# Heme oxygenase minibinder: edits at the helix-loop-helix interface

## The starting design and how it sits

The target is the biliverdin-producing heme oxygenase from Sphingomonas, an enzyme that opens the heme ring to give biliverdin. The binder is a 68-residue minibinder. Every structure and every outcome on this page is computed by a prediction model; nothing here has been measured in the lab.

Target sequence: MSATATLQSRTAALHGRVDAAFGGYRLDDAGSYRRFLLAHAQALAAAESLRSRDGTGPDGRSRMALLTRDLSDLGSAVPPPVATEPTPHPAYAWGVHYVLEGSRLGGALLARRVGPDLPTRYLGAGHEAGEWRETRVRIDAEAAGGGAQWLEDAVVGAEACFDLYLRAAATYPP

Starting design: MVTDEEFRRLLDLIAKALDRIAEKTGTSYYYPLFGALITYDRIEEVIERRGRPVADITVDEIEEIMTR

Modelled complex:
Amino acid sequence: MSATATLQSRTAALHGRVDAAFGGYRLDDAGSYRRFLLAHAQALAAAESLRSRDGTGPDGRSRMALLTRDLSDLGSAVPPPVATEPTPHPAYAWGVHYVLEGSRLGGALLARRVGPDLPTRYLGAGHEAGEWRETRVRIDAEAAGGGAQWLEDAVVGAEACFDLYLRAAATYPP
Amino acid sequence: MVTDEEFRRLLDLIAKALDRIAEKTGTSYYYPLFGALITYDRIEEVIERRGRPVADITVDEIEEIMTR
């Protein structure tokens, strides 16, 4: 079983909880969509910081500038990020990267449900062709080079990332 | 492997299948950031295993994969 398949399997329950927590927002209603974006901004800022904290982890394309512009259009500033605690292990950042890059697929799908007068810079920042497959290949390559503990640390990182989203949704309910 | 056109087509088909599932179940179906990850990987794997050109894949086929 590949490292990305293991990450998917090990985090499926927590991932389902996050999807359920975010299931109540109405993306065609400006107020509800604004709260959706506020929750995402809080979680994404924290997650991108965790991914890049030690300087040796994956280099992901940030979406914070796009999200900031969308919130500005809706009359909101970016909120303070969810509080985080660092981990010293590089594989943790790769677990965070897995979750963040996977979320681009969902964003592209959700952009179709946003009201016609509402901004979609953040959600519309999806993958180019082959980019998601390349991300999975890189994660598998890092796992192969990292030994047995690498994967356990990556799972912890992915779980922490999903937890950031759960905490953010609690702050900005639908 | 998958071209830009094929990737966009698969995402479009997934979106349409999600809409059909939401209508059938009567839910405001949020398949947001994370459910789409599992769905896309599964669909890509099944389509590759079946050996079918992406151009020939239908929304019905995507929905079948998603609801299995």

In the model, the binder meets the target with two helices and the loop between them. Along helix 1, Phe7 lies against target Leu105 and His127, while Asp12 and Asp19 form salt bridges with target Arg112 and Arg113. In the loop, Leu33 touches target His40 and Ser103, and Phe34 sits among target His15, Val18, Val99, Ser103, Phe162 and Tyr165. On helix 2, Leu37 contacts Tyr98, Gly102 and Trp132 of the target, and Asp41 and Glu44 pair with target Arg136.

Each mutant below is compared with the template, meaning the best design so far. An edit is carried forward only when its mutant becomes the new template.

## L37H

This edit swaps a greasy side chain on helix 2 for a polar aromatic one. In the template, Leu37 rests against target Tyr98, Gly102 and Trp132.

The mutant outperforms the template in silico, and L37H is carried forward. His37 keeps its contact with Gly102 and Trp132 and now hydrogen-bonds to Tyr98. A likely reason is that histidine can offer both a flat ring and a polar group to a patch that contains both kinds of partner. The gain comes despite two small contacts lost elsewhere, Asp4 with Ala129 and Tyr40 with Trp132.

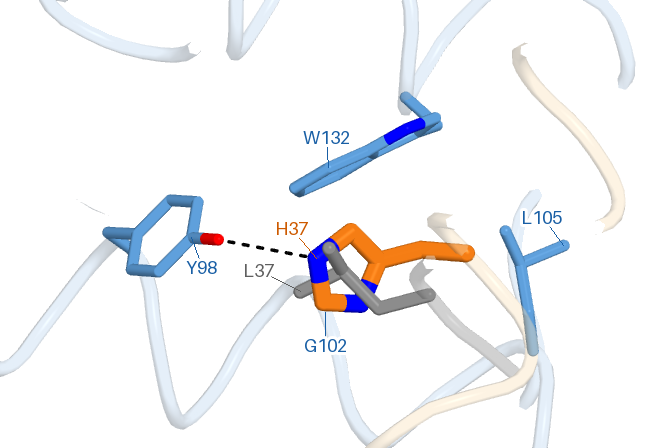
Close-up of L37H with target residues Tyr98, Gly102, Leu105 and Trp132; the old side chain is gray, the new one orange and the target blue. Each close-up shows one of several predicted models, with close polar atoms joined by dashes; the text follows the consensus of the predictions, so the two can differ.

## L33E + G35S

Both edits lie where the loop runs into helix 2. Leu33 touches target His40 and Leu110. Gly35 has no side chain, but its backbone hydrogen-bonds to target His15 and Asp19.

The double mutant comes out ahead in the prediction and becomes the template. Glu33 hydrogen-bonds to His40 while still lying against His40 and Leu110, and its backbone bonds to Asp19. Ser35 adds a side-chain hydrogen bond to Asp19, and His37 now bonds to His15 instead of Tyr98. New polar pairings probably help, though the two edits cannot be credited separately.

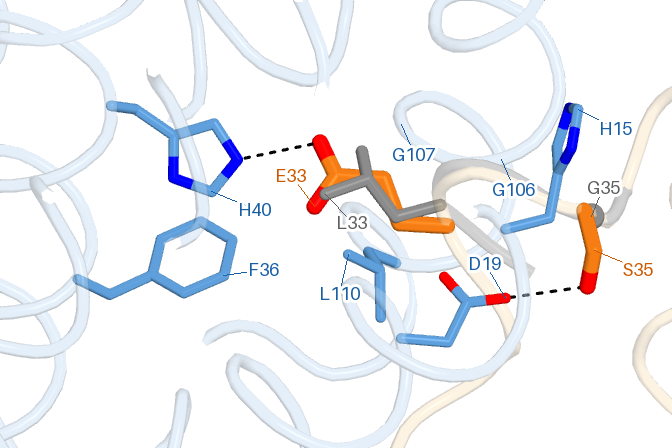
Close-up of L33E and G35S with target residues His15, Asp19, Phe36, His40, Gly106, Gly107 and Leu110.

## V2S + S35N

Val2, near the start of the chain, only grazes target Ala129. Ser35 sits against target His15 and hydrogen-bonds to Asp19 through both its side chain and its backbone.

This mutant is predicted to diminish binding strongly, so the template is unchanged. Ser2 has no lasting contact with the target. Asn35 keeps the bonds to Asp19 and adds one to His15, while His37 loses its own bond to His15. On paper the new residue does at least as much as the old one, so the contacts do not account for so large a drop. Asparagine's extra bulk may be a poor fit here, but the paired edit leaves that open.

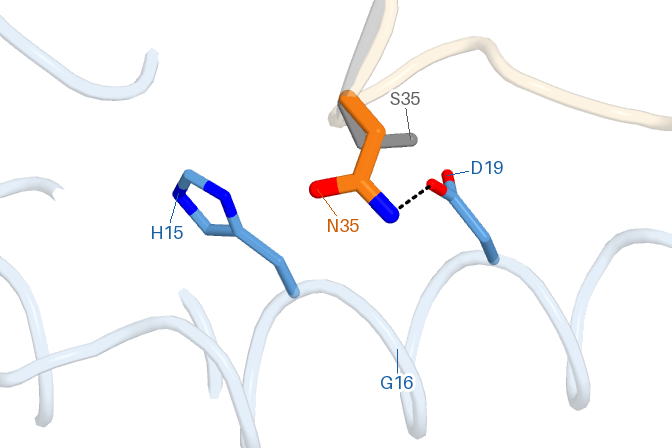
Close-up of S35N with target residues His15, Gly16 and Asp19.

## D4E + L11M + L18M + Y31L

Three of these edits are on helix 1 and one is in the loop. Asp4 lies near target Glu128, which carries the same charge. Leu11 touches target Leu109, and Leu18 hardly reaches it. Tyr31 lies against Leu109, Leu110 and Arg113.

The combination is predicted to be beneficial, and all four edits are carried forward. Glu4 stays near Glu128 but now also touches Ala129. Met11 reaches Leu105 as well as Leu109, Met18 makes firmer contact with Leu109, and Leu31 lies against Leu27 and Leu110. Methionine's long, flexible side chain may suit this leucine-rich strip, but nothing here shows which of the four edits matters.

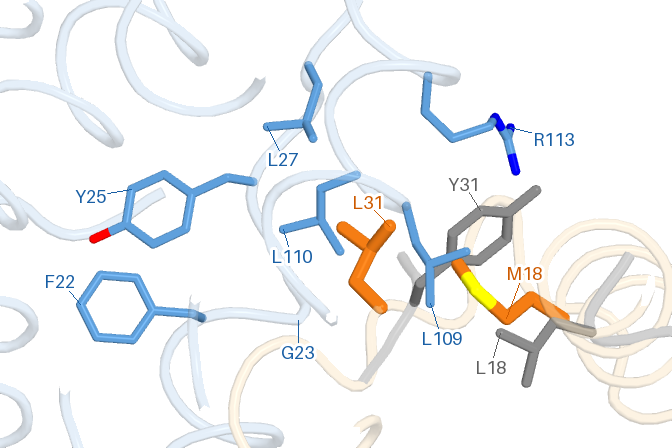
Close-up of Y31L and L18M with target residues Phe22, Gly23, Tyr25, Leu27, Leu109, Leu110 and Arg113.

## E4I

Glu4 touches target Ala129 and sits near the like-charged Glu128. The edit replaces the acid with a branched, greasy side chain.

The change is predicted to be neutral, and the template keeps Glu4. Ile4 holds the contact with Ala129 and removes the nearby like charge. That charge clash is probably too weak to matter much at this position.

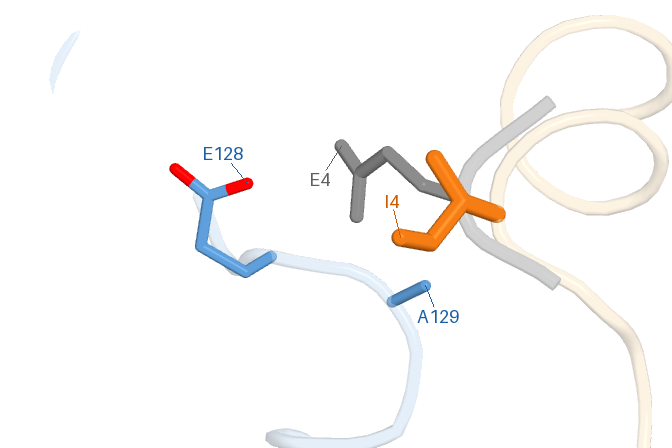
Close-up of E4I with target residues Glu128 and Ala129.

## T3R

Thr3 makes only a glancing contact with target Ala129. The edit puts a long, positively charged side chain in its place.

Mutant and template are level in the prediction, so Thr3 stays. Arg3 touches Ala129 no more than threonine does. Around it, contacts trade places: Asp19 picks up a salt bridge with Arg112 while Asp12 loses one. The likeliest reading is that this position lies too far out for its side chain to count.

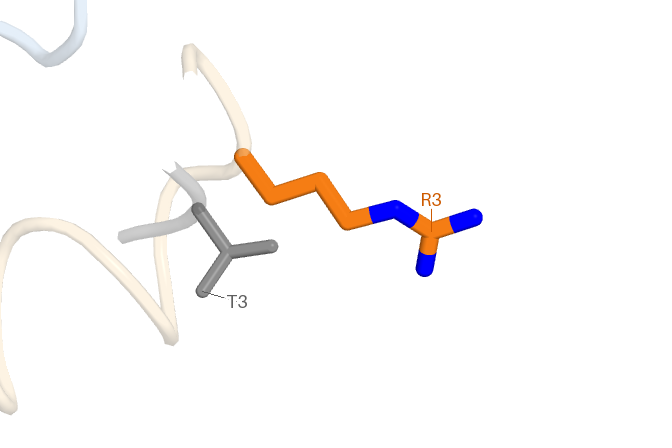
Close-up of T3R, with no target residue close enough to be drawn.

## E44Q

Glu44, on helix 2, forms salt bridges with target Arg133 and Arg136. Glutamine is about the same size but carries no charge.

The prediction shows no real change, and Glu44 remains in the template. Gln44 loses both salt bridges and only skims Arg133. Since Asp41 also pairs with Arg136, the negative charge at position 44 may be partly redundant.

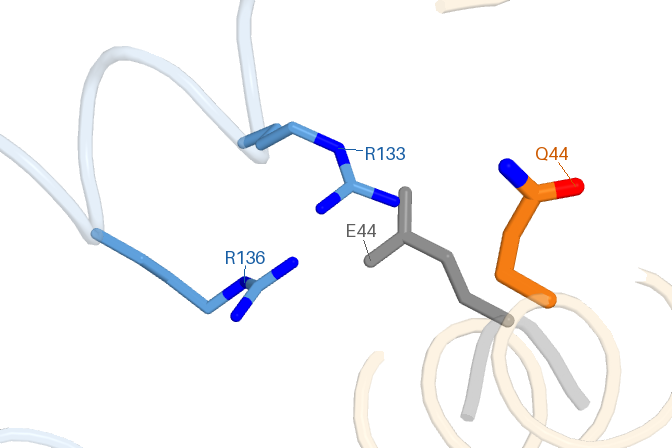
Close-up of E44Q with target residues Arg133 and Arg136.

## E33D

Glu33 hydrogen-bonds to target His40, lies against His40 and Leu110, and bonds to Asp19 through its backbone. Aspartate keeps the charge on a shorter side chain.

The mutant underperforms in silico, and the template stands. Asp33 still bonds to His40 and touches Leu110, but its packing against His40 and the backbone bond to Asp19 are gone. The shorter side chain probably fills this spot less well, even with its charge intact.

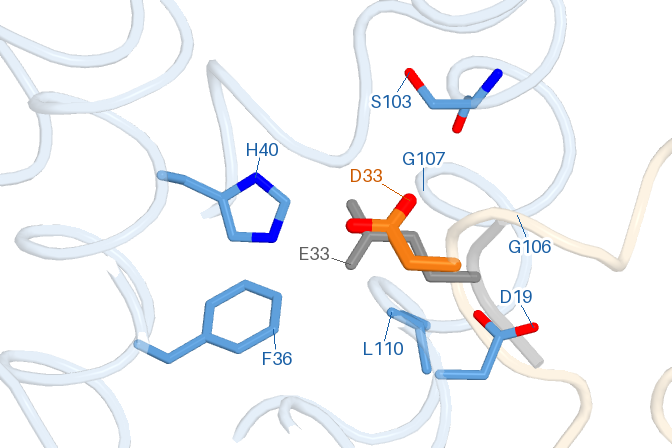
Close-up of E33D with target residues Asp19, Phe36, His40, Ser103, Gly106, Gly107 and Leu110.

## E4Y + Y29F + L31Y + F34P

Glu4 touches target Ala129. Tyr29 lies against Arg26 and Arg113 and hydrogen-bonds to Asp28, and Leu31 touches Leu27 and Leu110. Phe34 sits among Val18, Val99, Ser103, Phe162 and Tyr165, with a backbone bond to Asp19.

The mutant falls far behind in the prediction, and none of its edits is kept. Tyr4 still meets Ala129, Phe29 lies against Leu110 and Arg113, and Tyr31 keeps only Leu110. Pro34 merely brushes Gln8 and Asp19, and Glu33 loses His40. The emptied aromatic site at position 34 is the most visible loss, but four edits made together cannot be untangled.

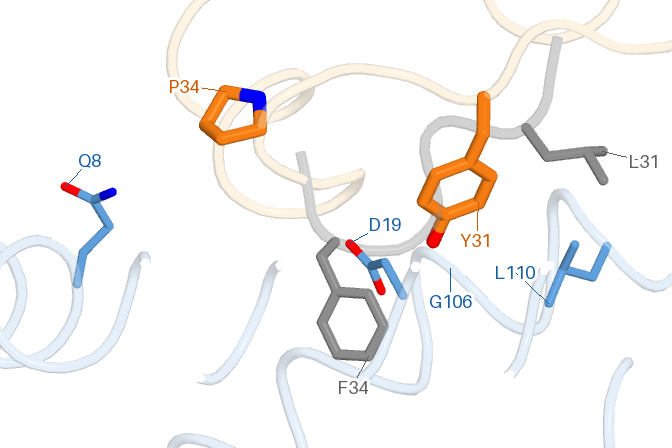
Close-up of F34P and L31Y, the old binder laid onto the new pose, with target residues Gln8, Asp19, Gly106 and Leu110.

## Y29Q

Tyr29 lies against target Arg26 and Arg113 and hydrogen-bonds to Asp28. The edit trades its ring for a smaller, polar amide.

The mutant is predicted to boost binding, and Gln29 joins the template. Its side chain hydrogen-bonds to the backbone of Gly23 and Tyr25 in the target's loop. An amide is well suited to pairing with backbone groups, which probably makes up for the lost ring contacts.

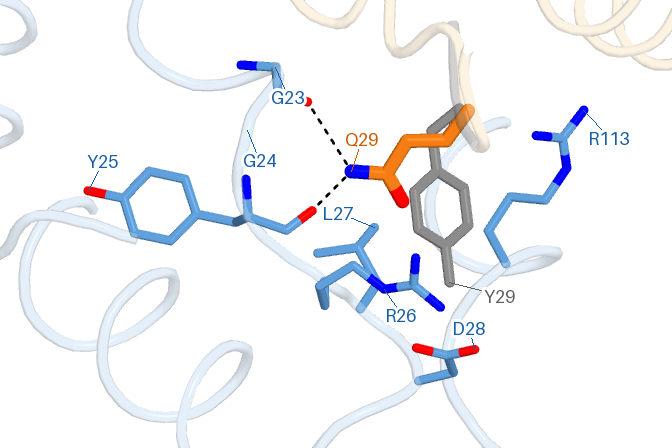
Close-up of Y29Q with target residues Gly23, Gly24, Tyr25, Arg26, Leu27, Asp28 and Arg113.

## D19S

The binder's Asp19, on helix 1, forms a salt bridge with target Arg113. Serine is smaller and uncharged.

The edit is predicted to be neutral, and the aspartate stays. Ser19 keeps a hydrogen bond to Arg113, which may be enough to stand in for the salt bridge.

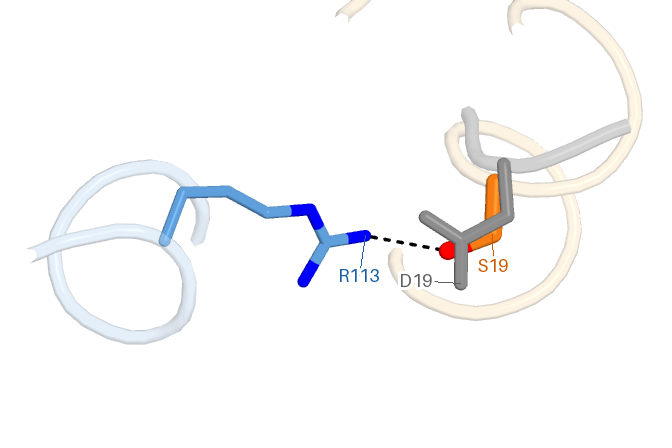
Close-up of D19S with target residue Arg113.

## F34A

Phe34 lies among target Val18, Val99, Ser103, Phe162 and Tyr165, and its backbone bonds to Asp19. Alanine cuts the side chain back to a single methyl group.

The edit is predicted to be strongly deleterious, so Phe34 stays. Ala34 has only a backbone bond to His15, and every side-chain contact is gone. With this position changed alone, the loss most likely comes from removing a large aromatic group from a largely greasy pocket.

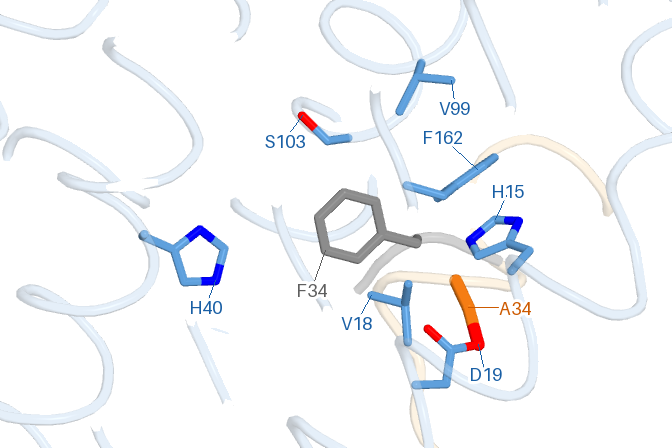
Close-up of F34A with target residues His15, Val18, Asp19, His40, Val99, Ser103 and Phe162.

## I14M

Ile14, on helix 1, rests against target Leu109. Methionine is also greasy, but longer and unbranched.

The two designs are matched in the prediction, and Ile14 remains. Met14 touches the same leucine, so one greasy side chain probably serves as well as the other here.

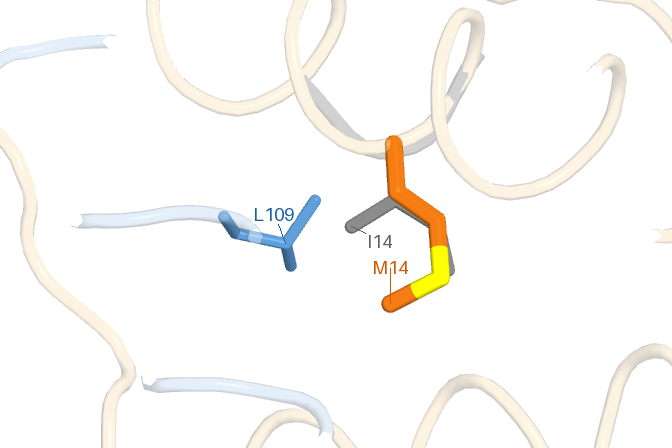
Close-up of I14M with target residue Leu109.

## V46L

Val46, on helix 2, has no lasting contact with the target, and leucine differs from it only by slightly greater size.

The outcome is again neutral, and the template keeps Val46. Leu46 does not reach the target either, which fits the lack of effect.

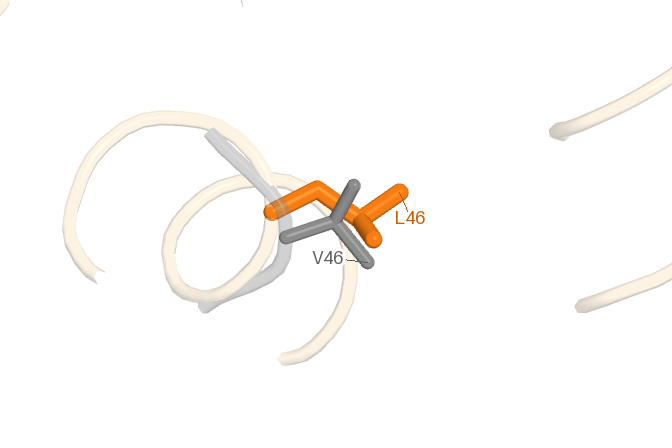
Close-up of V46L, with no target residue close enough to be drawn.

## D19G + E33D + F34Y + E44W

The binder's Asp19 pairs with target Arg113, and Glu44 with Arg133 and Arg136. Glu33 bonds to His40 and touches Leu110, and Phe34 fills its pocket between Val18, Val99, Ser103, Phe162 and Tyr165.

The mutant comes out far behind in the prediction, and the template is untouched. Gly19 and Trp44 make no lasting contact, and Asp33 keeps only Leu110. Tyr34 touches His15, Val18 and Ser103 but loses Val99, Phe162 and Tyr165. Tyrosine's added polar group may sit badly in this pocket, though the blame could be shared among all four edits.

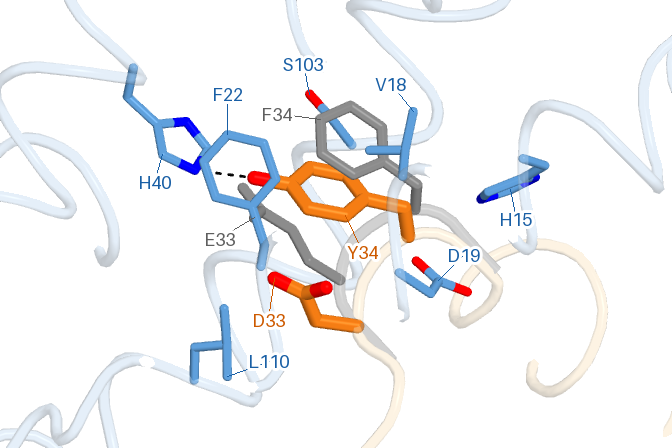
Close-up of F34Y and E33D with target residues His15, Val18, Asp19, Phe22, His40, Ser103 and Leu110.

## E33W + H37F

Glu33 hydrogen-bonds to target His40. His37 hydrogen-bonds to His15 and lies against His15, Tyr98, Gly102, Leu105 and Trp132. Both edits replace a polar side chain with a large greasy one.

The pair is predicted to weaken binding greatly, and neither edit is kept. Trp33 spreads over Val18, Phe22, His40, Ser103, Gly106, Leu110 and Tyr165, and Phe37 keeps all of its predecessor's packing. What disappears is the side-chain hydrogen bonding to His40 and His15, a plausible cause, though the two edits are not separated.

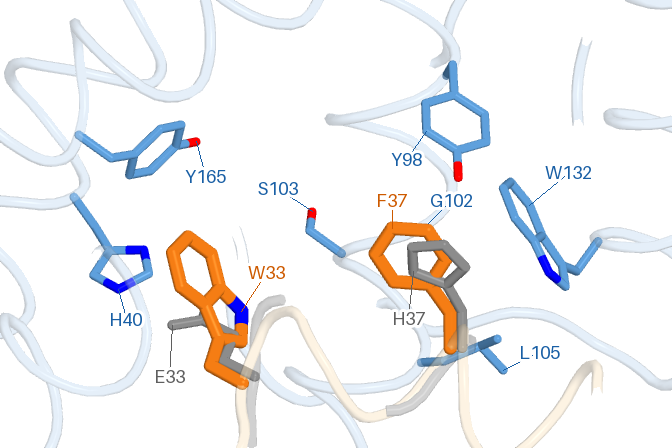
Close-up of E33W and H37F with target residues His40, Tyr98, Gly102, Ser103, Leu105, Trp132 and Tyr165.

## The final design

The best design overall is the template that came out of Y29Q. It carries D4E, L11M, L18M, Y29Q, Y31L, L33E, G35S and L37H, and is predicted to bind far better than the starting design.

Final design: MVTEEEFRRLMDLIAKAMDRIAEKTGTSQYLPEFSAHITYDRIEEVIERRGRPVADITVDEIEEIMTR

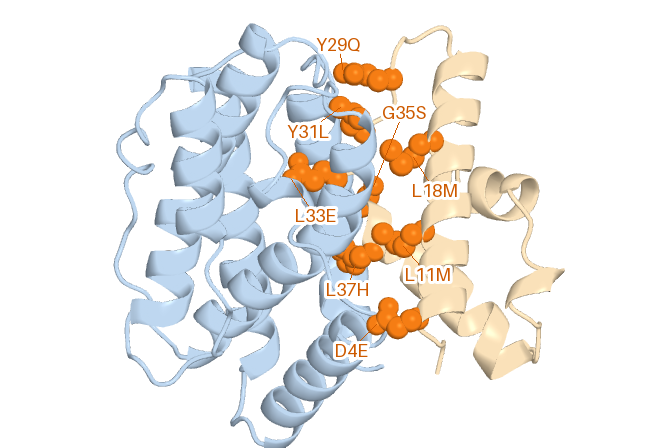
The whole final complex, with the target in pale blue, the binder in pale orange and the side chains that differ from the start as orange spheres.

## What this target wants from a binder

The predictions favor a loop that plants one large, greasy aromatic residue in the pocket formed by target Val18, Val99, Phe162 and Tyr165. Phe34 does this. Alanine alone costs a great deal, and the mutants with proline or tyrosine there also do badly, though alongside other edits.

Around that anchor, they favor polar side chains that still make close contact. At position 33, glutamate suits target His40; aspartate is worse on its own, and tryptophan fails in a pair. At position 37, histidine beats leucine in a clean comparison, while phenylalanine has been seen only in that same failed pair. Serine at position 35 belongs to a winning pair and asparagine to a losing one, so the preference for serine is tentative. At position 29, glutamine, which reaches the target's backbone, is favored over tyrosine.

Helix 1 calls for greasy side chains facing target Leu105 and Leu109. Isoleucine and methionine are interchangeable at position 14, while the benefit of methionine at 11 and 18 rests on a combined mutant, as does that of leucine at 31.

Acids suit the target's arginines at 112, 113, 133 and 136, but not every salt bridge is critical: removing the charge at position 19 or 44 alone changes little. Positions 3, 4 and 46 also tolerate the single changes tried. The main things to avoid are emptying the pocket around Phe34 and assuming that more greasy contact at positions 33 and 37 can replace well-matched polar groups.